# Matching charge and shape at a helical surface: a nanobody case study

The target is Helix-turn-helix domain protein 2 from Achromobacter, and the binder is a nanobody; both chains are numbered sequentially.

Target sequence: MPPETKKRLELFAGRLRAARKGRGWTQARLATVASLGISTVRAIEHGEPSTSIGSYLAVLWALDLDSGIDQLVPADLAAASIGSTPIDTNF

Starting nanobody, the first baseline: QVQLVESGGGLVQAGGSLRLSCAASGISISDSRMAWYRQDPGKQRALVARISVVGSTIYDDSVKGRFTISRDNAKNTVHLQMNSLKPEDTAVYYCNARGFSATQDYWGQGTQVTVSS

The two are predicted to dock like this:
Amino acid sequence: MPPETKKRLELFAGRLRAARKGRGWTQARLATVASLGISTVRAIEHGEPSTSIGSYLAVLWALDLDSGIDQLVPADLAAASIGSTPIDTNF
Amino acid sequence: QVQLVESGGGLVQAGGSLRLSCAASGISISDSRMAWYRQDPGKQRALVARISVVGSTIYDDSVKGRFTISRDNAKNTVHLQMNSLKPEDTAVYYCNARGFSATQDYWGQGTQVTVSS
């Protein structure tokens, strides 16, 4: 994993941890709500890249943050060219 | 056996208020997103208000500022405070509990709200 991409994941994981702590939840409480093992919650909060996207989404759902995934791949970008037509570069 | 039982519906004049209650048994609602939906005759159920496990709320635009969803995890209940009622608020209102698992989606039987002009 490139260093800059790993850093983004680590910062994201740190924000998930902060959101849990801000709610006053233990890792065990988060694991219960997300239907995950506690070791999986710990891995997510450390930014372990091998943890499934489904597990990250379960944590986001538990914290009421899962709708944020809608902005990662904007629907208009997936459907059409933007600016200098990045999707059509390989027609 | 999971049950959601709505109460507090009825007939009310426009401008009035109602407080709907949803009592859950067979589950702890503390792990669930809780919601109120409405159903008009011949239409699909529509979200009115939702409250997450962490207490964050979402409202349909037509009820913002008039309705308030709340949860009491200790009493295993959810409420919808309905203020400034309008005739268009007339519908059957359903309580919904949704956990993360696909099998954790439960519905009440509904309570009628009728708002007369």

Nothing here was measured in a laboratory: the structures are computed, and each effect was called from how a structure prediction model rated the interface.

## The tips of the three loops

Round 1 combined D31N/R50K/F100N. The variant ranked far lower than the starting design, which stayed the baseline. There, binder Asp31 in CDR1 formed a salt bridge with target Arg29, Arg50 in CDR2 formed another with target Asp64, and Phe100 in CDR3 packed against target Ala58 and Trp61. The variant had no dependable modelled placement, so its new contacts cannot be read. One likely factor is polar Asn100 facing a largely nonpolar patch.

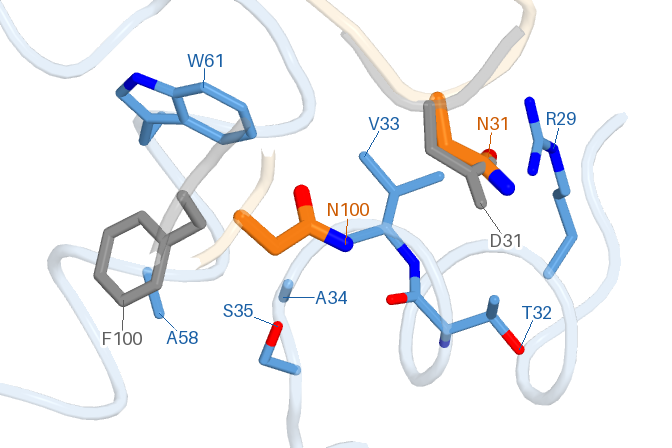
F100N and D31N near target Arg29, Ala58 and Trp61, with old side chains gray, new ones orange and target residues blue. The close-ups each come from a single predicted structure, whose polar contacts are dashed; only those that persist from model to model count as bonds in the text.

Round 2 brought D31R/S52Y/V53L/V54D, all in CDR1 and CDR2. It was predicted to be strongly deleterious, and the baseline held. Asp31 had paired with target Arg29, Ser52 had hydrogen-bonded to target Asp64, Val53 had lain against target Trp25 and Val33, and Val54 had touched target Arg23, Trp25 and Leu63. None of these contacts could be traced reliably afterwards. The D31R substitution probably hurt by setting a positive charge beside target Arg29.

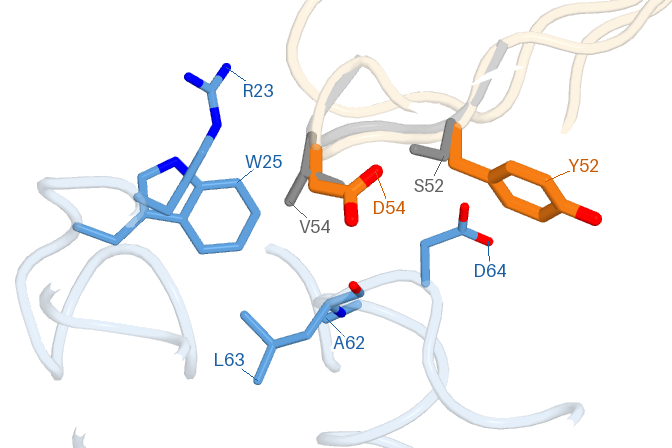
V54D and S52Y near target Arg23, Trp25, Leu63 and Asp64.

Round 3 joined V53T/S56D in CDR2 to F100L in CDR3. The variant greatly underperformed the baseline in silico and was set aside. Val53 had covered target Trp25 and Val33, Ser56 had hydrogen-bonded to target Asp64, and Phe100 had rested on target Ala58 and Trp61. No trustworthy pose replaced that arrangement. Threonine's polar group may have suited the nonpolar contact at position 53 less well, though the three effects cannot be separated.

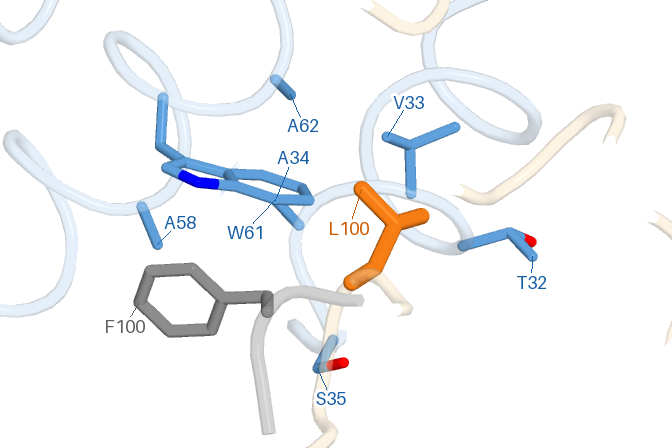
F100L near target Ala58 and Trp61.

Round 4 paired D31P in CDR1 with R98D in CDR3. The modelled interface deteriorated badly, so the baseline was kept. Asp31 had held its salt bridge with target Arg29, while Arg98 had made only slight contact with target Trp61. The new placement was too uncertain to interpret. Proline carries no charge to answer target Arg29, which may have contributed.

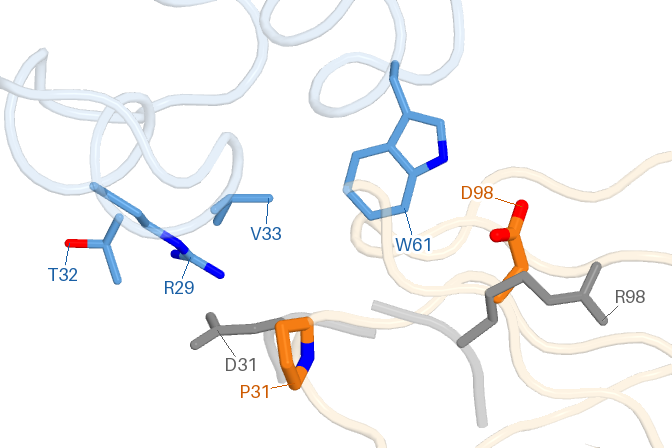
D31P and R98D near target Arg29 and Trp61.

Round 5 combined V53P in CDR2 with F100M in CDR3. This variant outperformed the baseline in silico and replaced it. Pro53 kept the contacts valine had made with target Trp25 and Val33. Met100 kept target Ala58 and Trp61 and added Ala34 and Ser35. A long, nonpolar methionine side chain plausibly suits this patch, but the pair was not tested separately.

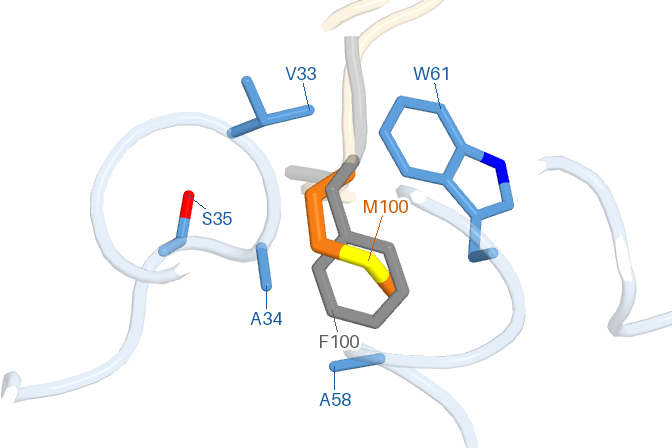
F100M near target Ala34, Ser35, Ala58 and Trp61.

## The centre of CDR2 and the basic residue of CDR1

Round 6 placed P53I beside V54L. The double variant was expected to be a much weaker binder, and the baseline was retained. Pro53 had packed against target Trp25 and Val33, and Val54 against target Arg23, Trp25 and Leu63. Both replacements are nonpolar, yet the model found no settled pose for them. The contacts do not explain why.

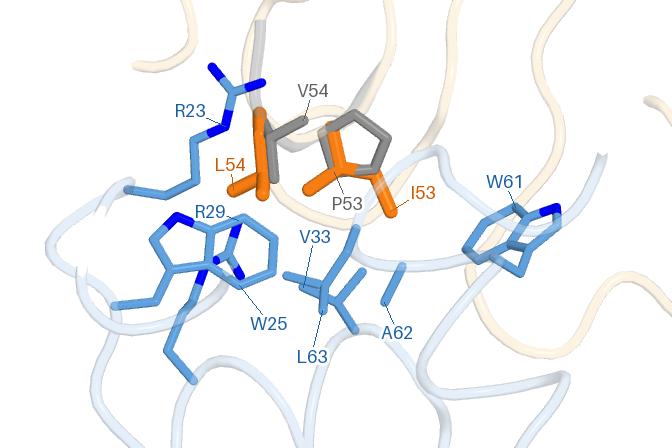
V54L and P53I near target Arg23, Trp25, Val33 and Leu63.

Round 7 made two CDR1 substitutions, D31S/R33Q. It ranked far below the baseline, which remained in place. Asp31 had bridged to target Arg29. Arg33 had done more: salt bridges with target Asp64 and Asp66, a side-chain hydrogen bond to the backbone of target Trp61, and packing on that same tryptophan. The variant's pose was unreliable. Glutamine is uncharged, so losing the positive charge opposite two aspartates is a reasonable suspect.

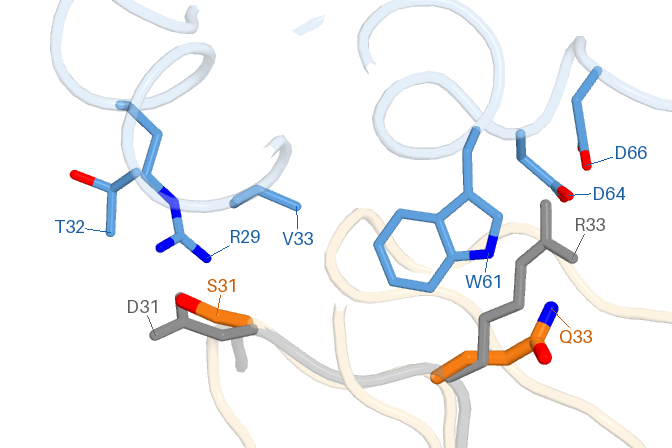
R33Q and D31S near target Arg29, Trp61, Asp64 and Asp66.

Round 8 set D31S alongside S52E in CDR2. The prediction was again strongly deleterious, leaving the baseline unchanged. Before the substitutions, Asp31 had its salt bridge with target Arg29, and Ser52 sat against target Asp64. Afterwards the model offered no firm placement. Glu52 would bring a negative charge towards target Asp64, a probable source of repulsion.

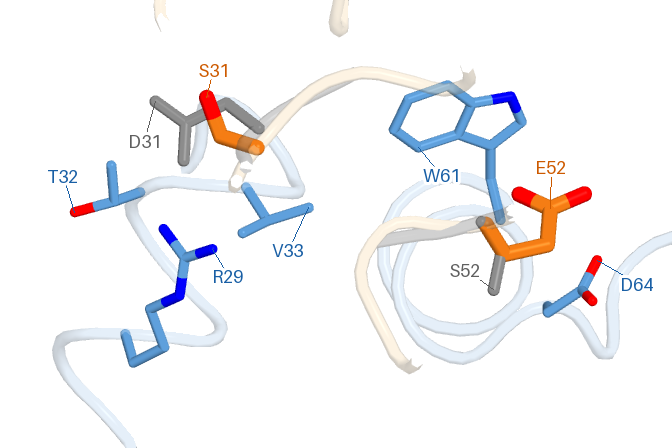
D31S and S52E near target Arg29 and Asp64.

Round 9 tested S56L/G99A/M100I. In silico it fell well short of the baseline, which was kept. Ser56 had hydrogen-bonded to target Asp64, Gly99 had made marginal contact with target Trp61, and Met100 had covered target Ala34, Ser35, Ala58 and Trp61. The new contacts could not be assigned. Leu56 cannot hydrogen-bond through its side chain, which may be part of the loss.

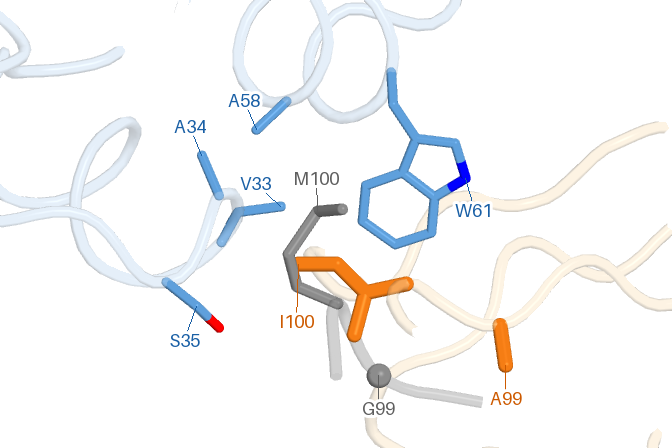
M100I and G99A near target Ala34, Ser35, Ala58 and Trp61.

Round 10 combined R33A in CDR1 with P53E in CDR2. The modelled interface worsened severely, and the baseline stood. Arg33 had linked target Trp61, Asp64 and Asp66, while Pro53 had lain on target Trp25 and Val33. Neither replacement had a dependable pose. Alanine cannot supply the charge or reach that arginine had provided, the likeliest reason for at least part of the drop.

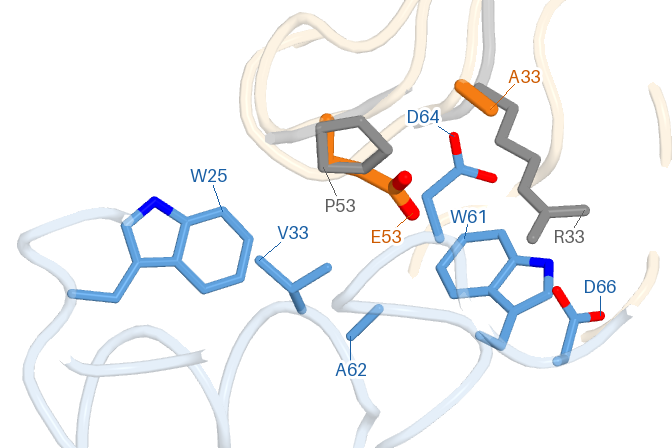
R33A and P53E near target Trp25, Val33, Trp61, Asp64 and Asp66.

## The Asp64 side of CDR2

Round 11 introduced S52A/G55D/S56N, all in CDR2. It ranked higher than the baseline and took its place. Ala52 still packed on target Asp64, and position 55 had no steady target contact before or after. Asn56 kept the hydrogen bond to target Asp64 and added one to target Arg23. Elsewhere, Arg33 hydrogen-bonded to the backbone of target Phe91, Leu47 packed on target Asn90, and Arg98 packed on target Phe91. Asparagine's larger polar side chain may have helped, although the substitutions came together.

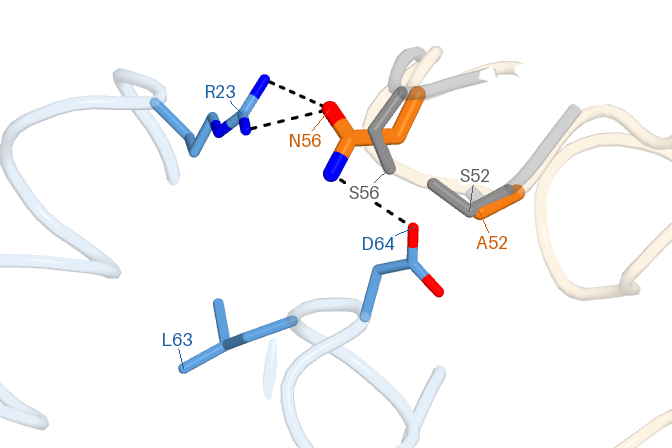
S56N and S52A near target Arg23 and Asp64.

Round 12 brought P53F/V54N in CDR2 and S101D in CDR3. The variant was predicted to be far worse, so the baseline was not replaced. Pro53 had packed on target Trp25 and Val33. Val54 had touched target Arg23, Trp25 and Leu63, and its backbone had hydrogen-bonded to Arg23. Ser101 had only grazed target Ser35. No reliable new pose emerged. Polar Asn54 probably fitted the nonpolar part of this site poorly.

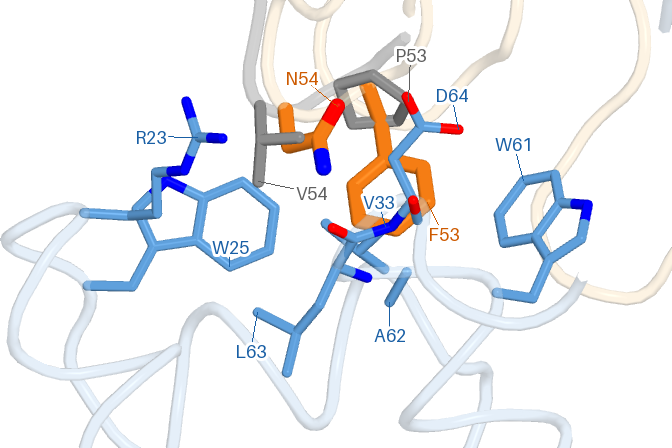
V54N and P53F near target Arg23, Trp25, Val33 and Leu63.

Round 13 tested D31N/R50L/G99S, one substitution in each loop. It ranked much lower, and the baseline persisted. Asp31 had paired with target Arg29, Arg50 had bridged to target Asp64 and packed on target Phe91, and Gly99 had lightly touched target Trp61. The resulting placement was not dependable. Leu50 has no charge with which to engage target Asp64, a plausible contributor.

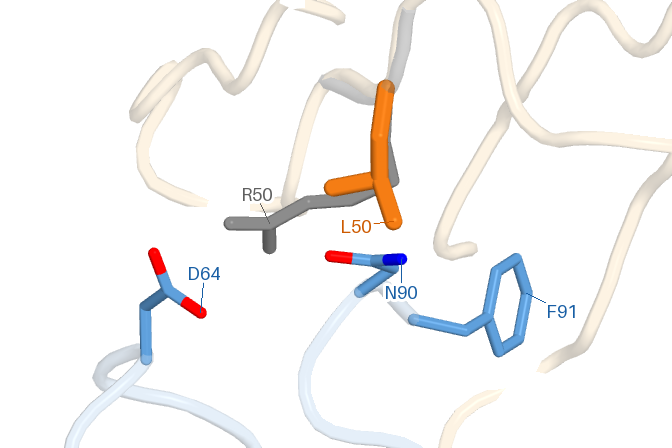
R50L near target Asp64 and Phe91.

## The CDR1 edge

Round 14 combined S30D/D31I/R33K with G99I in CDR3. It was predicted to be beneficial and became the baseline. Asp30 kept the backbone hydrogen bond to target Arg29 and added a salt bridge with it, while Ile31 gave up the old salt bridge and packed on target Val33. Lys33 retained its bridges to target Asp64 and Asp66 and its hydrogen bond to the backbone of Trp61, but lost the one to Phe91. Ile99 still made only slight contact with target Trp61. Moving the negative charge to position 30 may have freed position 31 for a nonpolar contact.

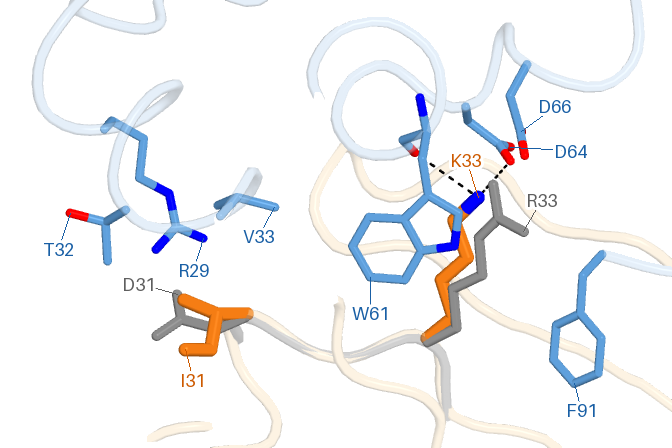
R33K and D31I near target Arg29, Val33, Trp61, Asp64, Asp66 and Phe91.

## The target's C-terminal tail and the neighbouring loops

Round 15 joined A35V in CDR1, I58L in CDR2 and M100L in CDR3. The variant underperformed, and the baseline was kept. Val35 now packed on target Phe91 and Leu58 on target Asn90, where their predecessors had made only slight contact. Leu100 held target Ala34, Ala58 and Trp61 but lost Ser35. That loss may matter, though the contacts alone do not settle why the gains failed to compensate.

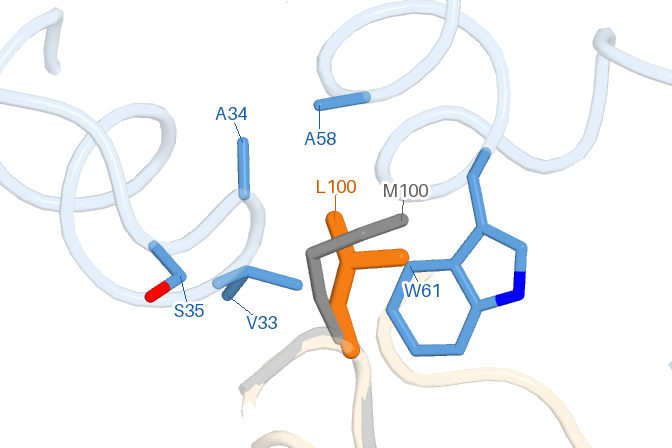
M100L near target Ala34, Ser35, Ala58 and Trp61.

Round 16 paired A52L in CDR2 with R98S in CDR3. It ranked far lower, leaving the baseline in force. Leu52 still packed on target Asp64. Arg98, however, had formed a salt bridge with target Asp88 and packed on target Phe91, whereas Ser98 only brushed Trp61. Salt bridges from Lys33 to target Asp66 and from Arg50 to target Asp64 also vanished, as did the hydrogen bond from Val54's backbone to target Arg23. Removing the positive charge at position 98 was probably costly.

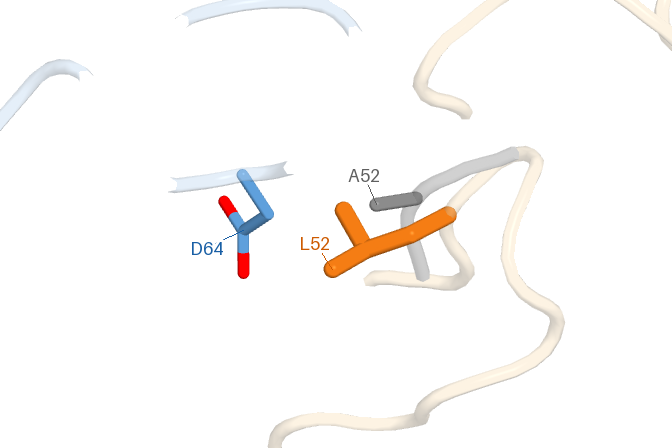
A52L beside target Asp64.

Round 17 tested D30N/K33R/R50Q/N56R. It was expected to be a weaker binder than the baseline, which stayed. Asn30 kept its backbone hydrogen bond to target Arg29 but not the salt bridge. Arg33 preserved its links to target Trp61, Asp64 and Asp66 while losing contact with Phe91. Gln50 barely reached target Asp64; Arg56 formed a new salt bridge there. One charge pair gained for two lost is a plausible account.

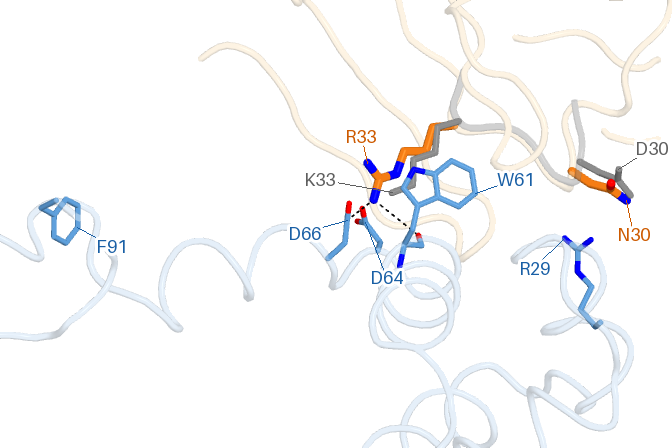
K33R and D30N near target Arg29, Trp61, Asp64, Asp66 and Phe91.

Round 18 combined I31L in CDR1 with N56D in CDR2. The prediction was essentially neutral, and the baseline was retained. Leu31 packed on target Thr32 as well as Val33. Asp56 formed a salt bridge with target Arg23 but sat close to like-charged Asp64, and the hydrogen bond from Val54's backbone to Arg23 disappeared. These gains and costs may have offset one another.

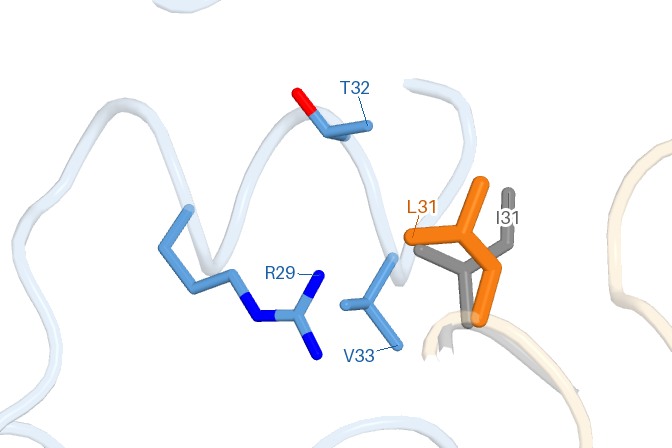
I31L near target Thr32 and Val33.

The best design overall was therefore the round 14 variant, ranked far above the start with a confidently predicted interface.

Final nanobody: QVQLVESGGGLVQAGGSLRLSCAASGISIDISKMAWYRQDPGKQRALVARIAPVDNTIYDDSVKGRFTISRDNAKNTVHLQMNSLKPEDTAVYYCNARIMSATQDYWGQGTQVTVSS

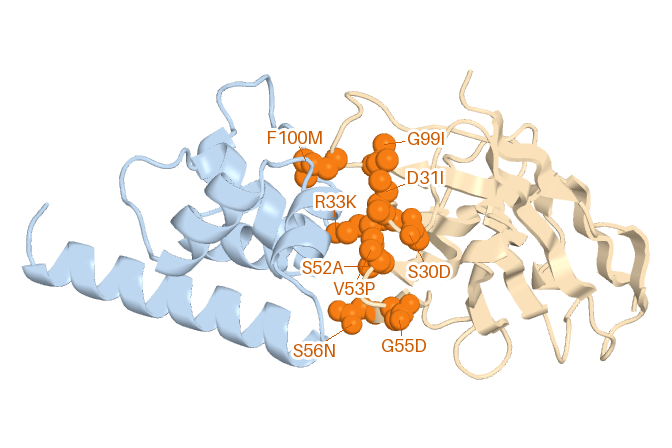
The complete final complex, with the target pale blue, the binder pale orange and the side chains changed from the start shown as orange spheres.

## What this target wants from a binder

The predictions favor a binder that answers the target's charges in place. Near target Arg29, they favor a negative side chain at position 30, with a nonpolar one at 31 against Val33. Towards Asp64 and Asp66, position 33 needs a positive charge: lysine and arginine both kept those bridges, while glutamine and alanine appeared only in failed combinations. Arginine at 50 and 98 extends this pattern to Asp64 and Asp88.

CDR2 should present compact nonpolar residues to Trp25, Val33 and Leu63. Proline at 53 and valine at 54 served best, but hydrophobicity alone was not enough, since isoleucine and leucine there failed together. Small alanine suits position 52, and asparagine suits 56, where aspartate was part of a neutral pair.

In CDR3, methionine at 100 is favored over the phenylalanine, leucine, isoleucine and asparagine tried, always alongside other changes. What to avoid is clearest for charge: negative groups facing Asp64 from position 52, positive ones facing Arg29 from position 31, and loss of the basic residues. Because most substitutions were tested in groups, these remain predicted preferences, not isolated effects.